The target was the BolA protein from Rhodobacterales.

Target sequence: MRLDAQIRDRLQAAFRPQRLEVINESAQHAGHAGDDGSGESHWRVRISDESFEGQSRIARHRAIHAAIGRDLMDRIHALAIEIG

Starting antibody Fv, with the heavy and light chains each numbered sequentially: VH: QVQLQQSDAELVKPGASVKISCKASGYDFDNNKMHWAKQKPEQGLEWIGYIWPIAGYTKYNEKFKGKATLTADKSSSTAYMQLNSLTSEDSAVYFCKRYDPAHWGQGTTLTVSS VL: DIQMTQSPASLSVSVGETVTITCRASENIGKVLAWYQQKQGKSPQLLVYAASKLEDGVPSRFSGSGSGTQYSLKINSLQSEDFGSYYCQHSLRGPLTFGGGTRLEIK

Predicted starting complex, target first:
Amino acid sequence: MRLDAQIRDRLQAAFRPQRLEVINESAQHAGHAGDDGSGESHWRVRISDESFEGQSRIARHRAIHAAIGRDLMDRIHALAIEIG
Amino acid sequence: QVQLQQSDAELVKPGASVKISCKASGYDFDNNKMHWAKQKPEQGLEWIGYIWPIAGYTKYNEKFKGKATLTADKSSSTAYMQLNSLTSEDSAVYFCKRYDPAHWGQGTTLTVSS
Amino acid sequence: DIQMTQSPASLSVSVGETVTITCRASENIGKVLAWYQQKQGKSPQLLVYAASKLEDGVPSRFSGSGSGTQYSLKINSLQSEDFGSYYCQHSLRGPLTFGGGTRLEIK
């Protein structure tokens, strides 16, 4: 199973968000220094959910990292999170 | 230009603690893991762990749990590694490293001497 | 944890010779492997990423190959500036282990 489906499933299960996009940005790094060759190293998550209201930026990121989980966070190198 | 500038060499006594800094510039510090590695003289490289600066999430090589503590200050784009209860086995060059694209700090030499 | 077995540990060769250094991973790492060169007193420098892709500015005499668990760095027609230490590292998942290193010396 591809990482995009796994990340999506975990975020859906944890938040049931109003909007969720899981974007693989690894192709933008292909052929550049630092591309690890996995095709799954650089990710962007766009997510909106009422539970993030009133939380600090740090708290929201921690919740999203926890939902994705240690095993998947261990396998990626960059993660940009857009909330709203 | 990506730069990783580490703090100066340290000479410390056994039992002390030290905090090595790694100031990053030229990239999105918050959203990229920062890794640390140890290299003893005439020995290979050992991976210590990483931190995700935005959330403070860390992972450690089991060998370094309790020895190393990784933190980050997002406002100054600086990663830190604290080494506790120093012994002569901790004498080494320590590198910070961004993975992907790979950039290494210049290294910080730690000498633990009685 | 994924273990990286690098060989040889050291090698004495002459300028102009061809050298092959190998790394074996304890499990399939899907070409998520880098090769570094380290000169004495310096930080490591990236040579090859994604098992076979050459970093910009690295001479074409360097090449990487491999897949699955078996990976190689080849240096054709060694130059005097190529002597030093070489390390592989996987970055599939933590711990991101290094090979034991290969010290390349003038014969």
């Amino acid at each position: 199973m591809r990482l995009d489906a796994q990340i999506r499933d975990r975020l859906q299960a944890a938040f049931r968000p109003q909007r969720l996009e899981v974007i693989n940005e690894s192709a933008q790094h292909a052929g550049h220094a630092g591309d690890d060759g996995s095709g799954e190293s650089h990710w962007r998550v766009r997510i909106s959910d009422e539970s993030f209201e009133g939380q600090s930026r740090i708290a929201r990121h921690r919740a999203i990292h926890a939902a994705i989980g240690r095993d998947l966070m261990d396998r990626i190198h960059a993660l940009a999170i857009e909330i709203g | 230009q990506v730069q990783l500038q580490q703090s100066d060499a340290e000479l410390v006594k056994p039992g002390a603690s030290v905090k090595i800094s790694c100031k990053a510039s030229g990239y999105d510090f918050d959203n990229n893991k920062m890794h640390w590695a140890k290299q003893k003289p005439e020995q290979g490289l050992e991976w210590i762990g990483y931190i995700w600066p935005i959330a403070g999430y860390t992972k450690y090589n089991e060998k370094f749990k309790g020895k190393a503590t990784l933190t980050a200050d997002k406002s100054s784009s600086t990663a830190y590694m604290q080494l506790n209860s120093l012994t002569s086995e901790d004498s080494a060059v320590y590198f910070c490293k961004r993975y992907d694209p790979a950039h290494w700090g210049q290294g910080t030499t730690l000498t633990v001497s009685s | 944890d994924i273990q990286m077995t690098q060989s040889p540990a050291s090698l004495s060769v002459s300028v102009g010779e061809t050298v092959t250094i190998t790394c074996r991973a304890s499990e399939n790492i899907g070409k998520v492997l880098a090769w570094y060169q380290q000169k004495q007193g310096k930080s490591p420098q990236l040579l090859v990423y994604a098992a076979s892709k050459l970093e910009d500015g690295v001479p074409s005499r360097f090449s990487g190959s491999g897949s699955g668990t078996q990976y190689s760095l080849k240096i054709n027609s060694l130059q005097s500036e190529d002597f030093g230490s070489y390390y592989c590292q996987h970055s599939l998942r933590g711990p991101l282990t290094f090979g034991g290193g290969t010290r390349l010396e003038i014969k």

The structures and binding effects described here were computed, so they are plausible estimates rather than measurements.

The first candidate carried heavy A55S in CDR-H2, where the alanine lay against target R62 and H65 and hydrogen-bonded to R62 through its backbone. Predicted binding was improved, and this became the best design so far. Serine kept those contacts and added a hydrogen bond to target H65. Its hydroxyl probably supplied a polar partner for the histidine while taking up little extra room.

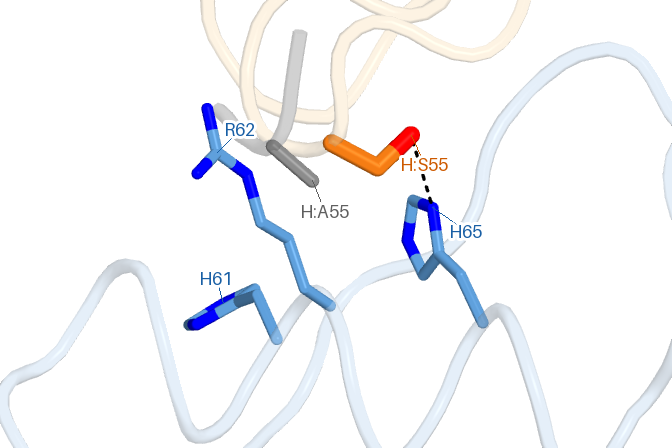
Heavy A55S is shown near target H61, R62 and H65, with the old side chain in gray, the new one in orange and target residues in blue. In every panel, a dashed line is a polar contact in that particular model; the discussion ignores those that don't recur across predictions.

Light L33N replaced a CDR-L1 leucine that only grazed target D36. The replacement was predicted to be neutral and was not kept. Asparagine was just as marginal a contact, suggesting that this side chain had little bearing on the interface.

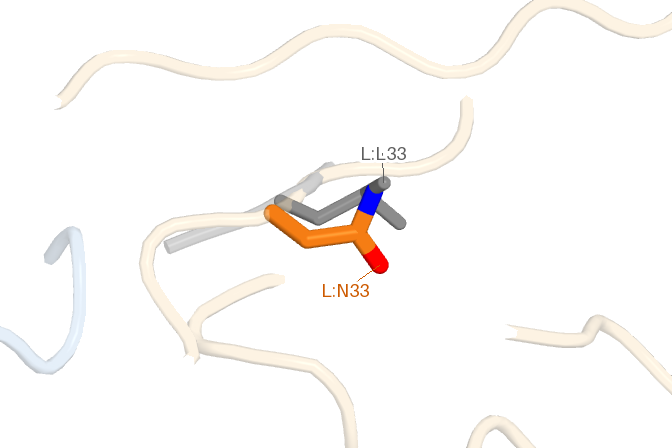
Light L33N is shown with no target residue near enough to be drawn.

The next candidate combined light K53G in CDR-L2 with light G94L in CDR-L3. The lysine had only slight contact with target D35, while the glycine backbone hydrogen-bonded to target D74. Together the replacements were predicted to weaken binding greatly, and both were discarded. The complex could not be modelled with confidence. Removing a positive charge near an acidic loop may have hurt, as may crowding the glycine site, but the two effects could not be separated.

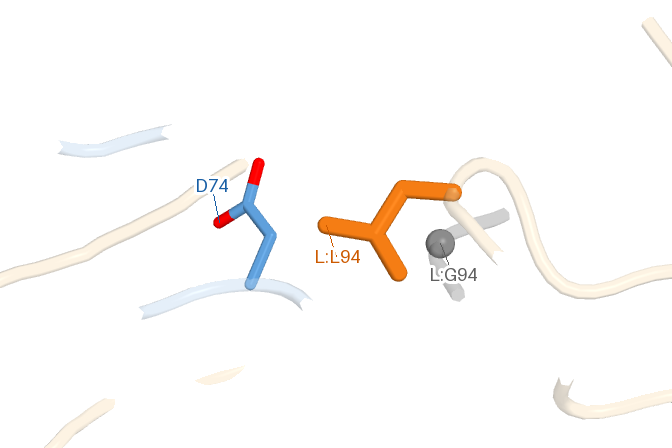
Light G94L is shown with target D74.

Heavy Y99W enlarged a CDR-H3 tyrosine that rested against target H77. This candidate scored below the best design so far in predicted binding, so tyrosine stayed. Tryptophan still touched H77 and even gained a hydrogen bond to the backbone of target G34. The contacts did not explain the decline, although the larger ring may have fitted less comfortably.

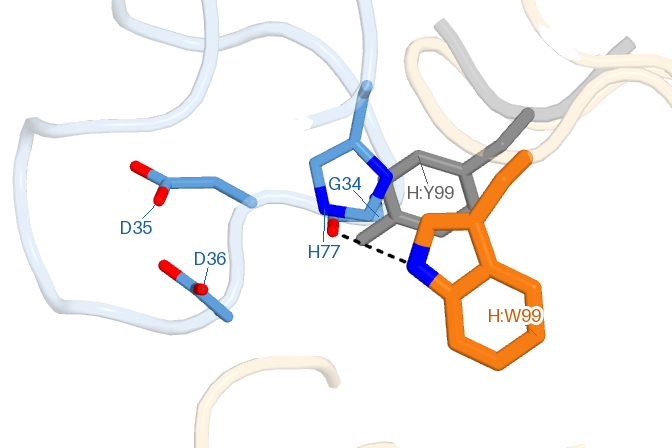
Heavy Y99W is shown with target G34, D35, D36 and H77.

In CDR-H2, heavy W52D put aspartate in place of a tryptophan that contacted target H65, M73 and the stretch from I76 to L79. Predicted binding was sharply reduced, and the replacement was rejected. No reliable binding arrangement emerged. The broad ring had covered a largely nonpolar patch spanning helix, loop and strand, which a small charged side chain presumably could not do.

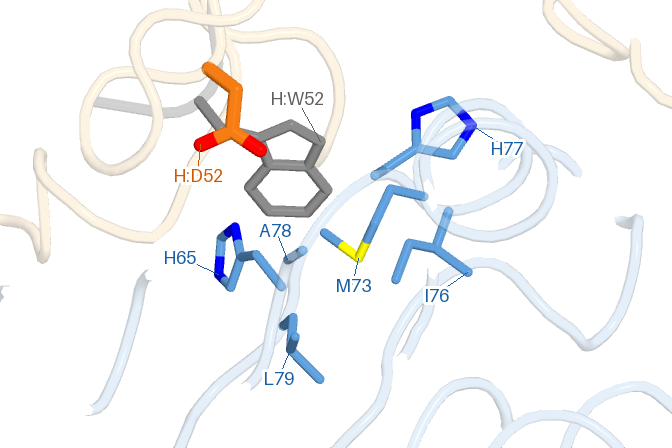
Heavy W52D is shown with target H65, M73, I76, H77, A78 and L79.

Light Y49W altered a framework tyrosine that lay along target G31, H32 and D35 and hydrogen-bonded to the G31 backbone. It was predicted to be deleterious and was dropped. Tryptophan still reached G31 and D35 but lost the hydrogen bond and the H32 contact. Its fused rings may have been too bulky to settle against this glycine-rich loop.

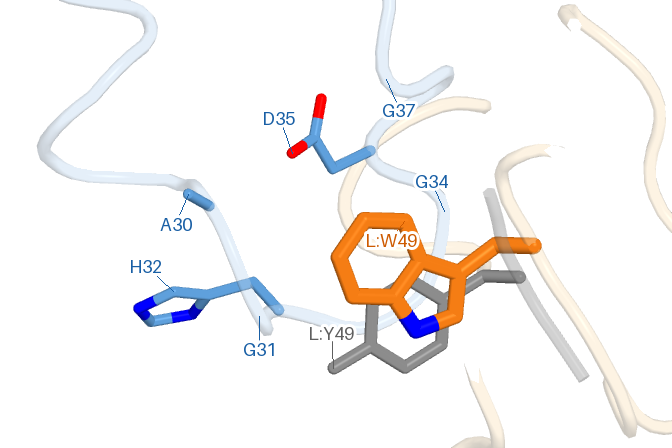
Light Y49W is shown beside target G31, H32, G34 and D35.

Light Y49H exchanged the same tyrosine, with its contacts to target G31, H32 and D35, for a smaller ring. Predicted binding was essentially unchanged, and tyrosine was retained. Histidine touched only D35. Since it too lacked the hydrogen bond to G31, that bond seemed dispensable, and size became the likelier explanation for the tryptophan result.

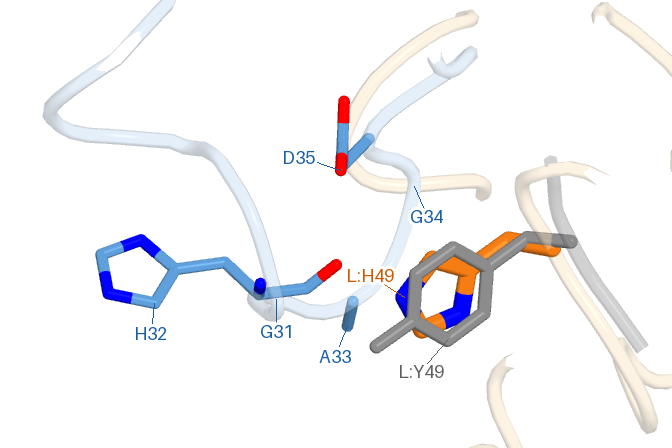
Light Y49H is shown beside the target loop from G31 to D35.

In CDR-L3, light S91H replaced a serine at the fringe of target D36 and H77. The computed effect on binding was neutral, leaving the best design so far as it was. Histidine also only brushed these residues, so its extra size apparently bought no useful contact.

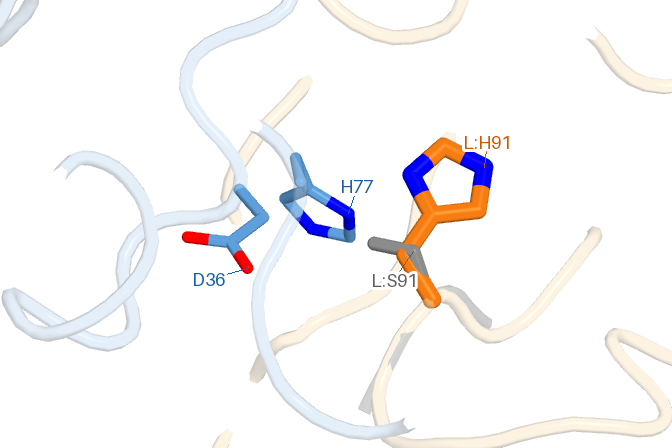
Light S91H is shown with target D36 and H77.

Heavy Y99N substituted a small amide for the ring lying against target H77. This was predicted to weaken binding and was not adopted. Asparagine hydrogen-bonded to both the side chain and backbone of H77, and heavy Y57 and light Y49 gained contacts. However, heavy N31 lost its packing and backbone hydrogen bond with target L79, and heavy K33 lost its backbone bond with H77. With both a larger and a smaller residue faring worse despite new hydrogen bonds, tyrosine's particular fit seemed to matter most.

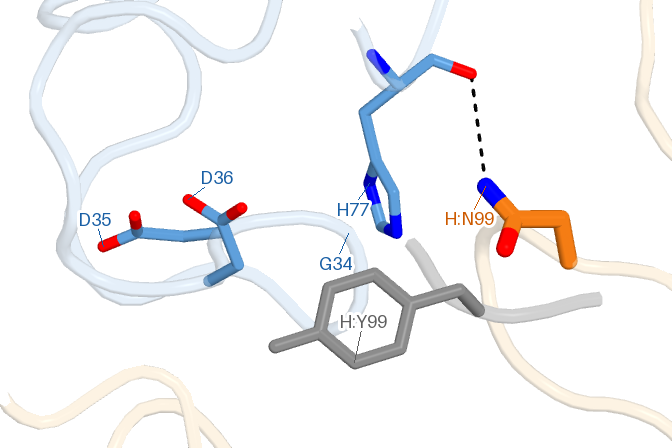
Heavy Y99N is shown with target G34, D35, D36 and H77.

Light S91F placed a nonpolar ring where serine skirted target D36 and H77. Predicted binding was reduced, and the serine remained. Phenylalanine made no consistent contact with the target, although heavy Y57 gained one with target M73. Because histidine had been tolerated, this polar neighborhood may have been less accepting of a slightly larger, wholly hydrophobic ring.

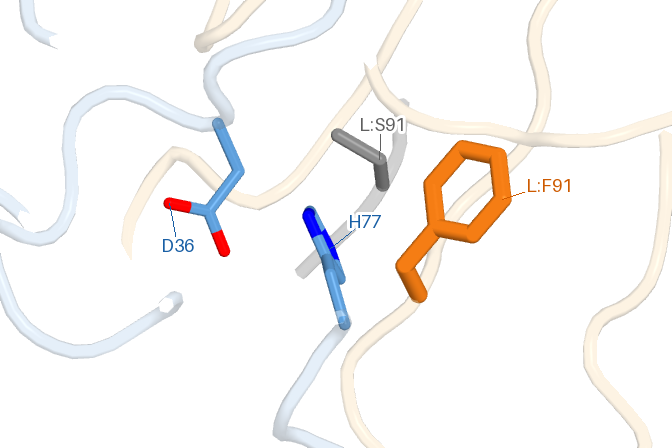
Light S91F is shown with target D36 and H77.

Another candidate paired heavy N32Y with light Y49F. The CDR-H1 asparagine scarcely reached target H77 and A78, while the light-chain tyrosine contacted target G31, H32 and D35. The pair was predicted to be beneficial, and both replacements were carried forward. Heavy Y32 packed against H42 and A78 on the target's strands, whereas light F49 kept only the D35 contact. The added packing was a plausible source of the gain, but neither replacement was tested alone.

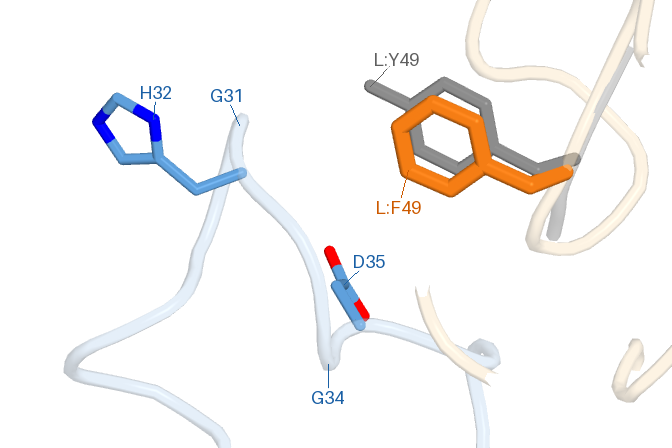
Light Y49F is shown beside target G31, H32, G34 and D35.

Heavy S55D introduced a negative charge where serine now touched and hydrogen-bonded to target H65. In predicted binding it scored far below the best design so far, and serine was kept. Aspartate hydrogen-bonded to H65, packed against target R62 and bonded to it through the backbone, but formed no salt bridge. Elsewhere, heavy K33 and Y50 lost packing with target D74, heavy T58 lost a backbone hydrogen bond to target R70, and heavy D100 came near the similarly charged target D35. A carboxylate may have been costly to accommodate where small neutral residues had fitted, shifting the wider interface.

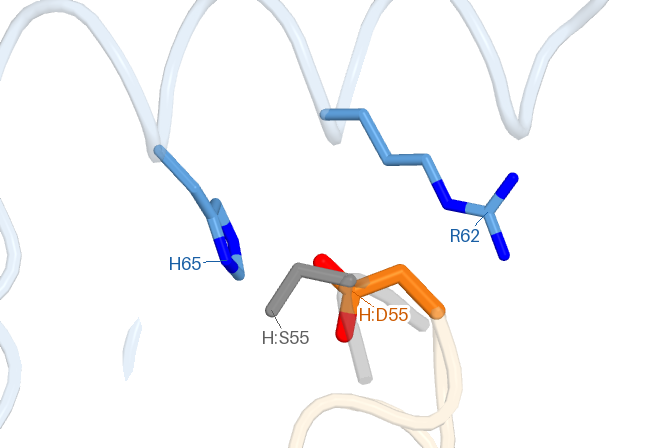
Heavy S55D is shown with target R62 and H65.

Heavy D100A trimmed a CDR-H3 aspartate that contacted target G34, D36, H42 and H77, with its charge close to that of D36. The replacement was predicted to strengthen binding and joined the best design so far. Alanine preserved the packing against G34 and H77 and a backbone hydrogen bond to H42. Heavy Y57 also gained contact with target A66, and light F49 with target A33. Relief of repulsion from the acidic loop probably outweighed the packing lost with D36 and H42.

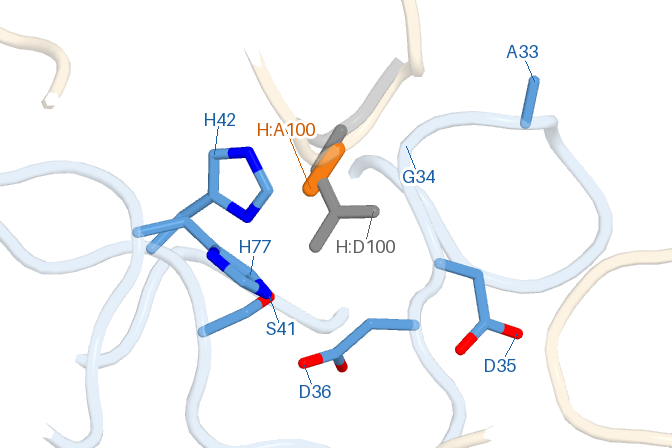
Heavy D100A is shown with target G34, D35, D36, H42 and H77.

Heavy I54V shortened a CDR-H2 isoleucine that sat against I58 and H61 on a target helix. Predicted binding stayed about the same, so isoleucine was left in place. Valine maintained both contacts, though heavy K33 lost its packing against target D74. Either branched hydrophobic residue appeared adequate here.

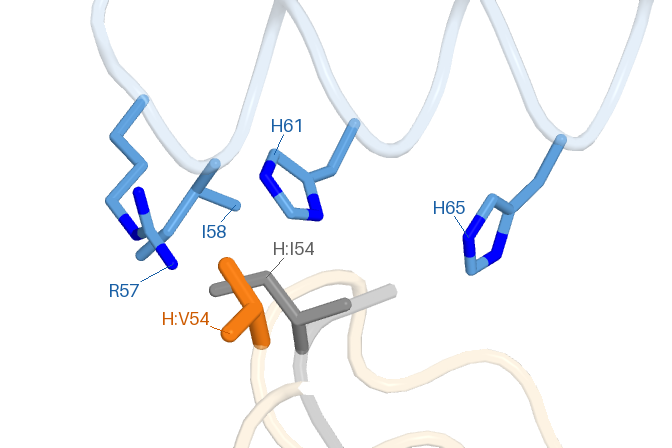
Heavy I54V is shown with target R57, I58, H61 and H65.

Heavy Y57M replaced a CDR-H2 tyrosine that lay against target H65, A66 and R70 and hydrogen-bonded to the A66 backbone. Predicted binding was improved, and methionine was adopted. It gave up A66, kept H65 and R70, and reached target M73. The flexible nonpolar chain may have followed this helical surface better than a rigid ring, even without the hydrogen bond.

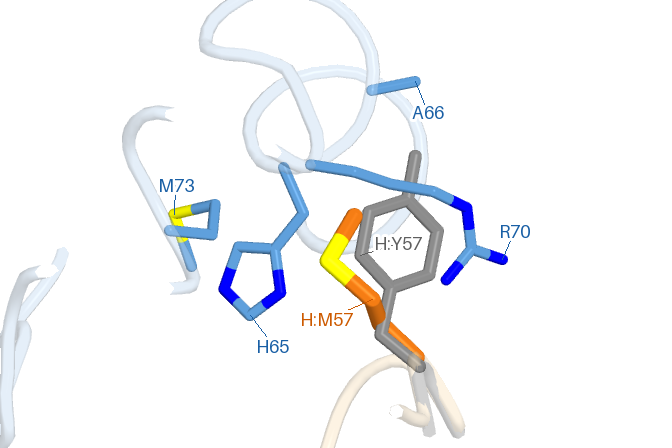
Heavy Y57M is shown with target H65, A66, R70 and M73.

The best design overall carried heavy N32Y, A55S, Y57M and D100A together with light Y49F. Its predicted binding was far better than that of the starting antibody, and its interface was modelled with confidence.

Final sequences: VH: QVQLQQSDAELVKPGASVKISCKASGYDFDNYKMHWAKQKPEQGLEWIGYIWPISGMTKYNEKFKGKATLTADKSSSTAYMQLNSLTSEDSAVYFCKRYAPAHWGQGTTLTVSS VL: DIQMTQSPASLSVSVGETVTITCRASENIGKVLAWYQQKQGKSPQLLVFAASKLEDGVPSRFSGSGSGTQYSLKINSLQSEDFGSYYCQHSLRGPLTFGGGTRLEIK

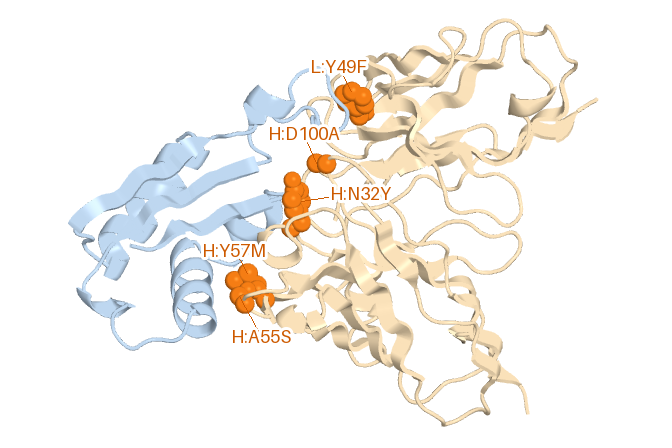
The final complex is shown with the target in pale blue, the antibody in pale orange and the replaced side chains as orange spheres.

For this target, the predictions favored a large aromatic residue at heavy 52, covering target H65, M73 and I76 to L79. Around it they favored a small neutral hydrogen-bonding residue at heavy 55, methionine at heavy 57, isoleucine or valine at heavy 54, and tyrosine at heavy 99 against target H77. Tyrosine at heavy 32 was favored in combination with phenylalanine at light 49. Facing the target's acidic loop, heavy 100 did better small and uncharged, and light 49 suited a single ring.

The final model also retained salt bridges from heavy D30, heavy K59 and light K53 to target R57, D74 and D35, respectively. Heavy N31 and K33 made backbone hydrogen bonds to target L79 and H77, while heavy K33, heavy Y50 and light G94 converged on target D74. Apart from the joint change at light 53 and 94, these positions went untested.

The predictions argued against aspartate at heavy 52, 55 or 100, tryptophan or asparagine at heavy 99, tryptophan at light 49, phenylalanine at light 91, and combining light K53G with G94L. Overall, they favored good fit and compatible charge over simply adding hydrogen bonds.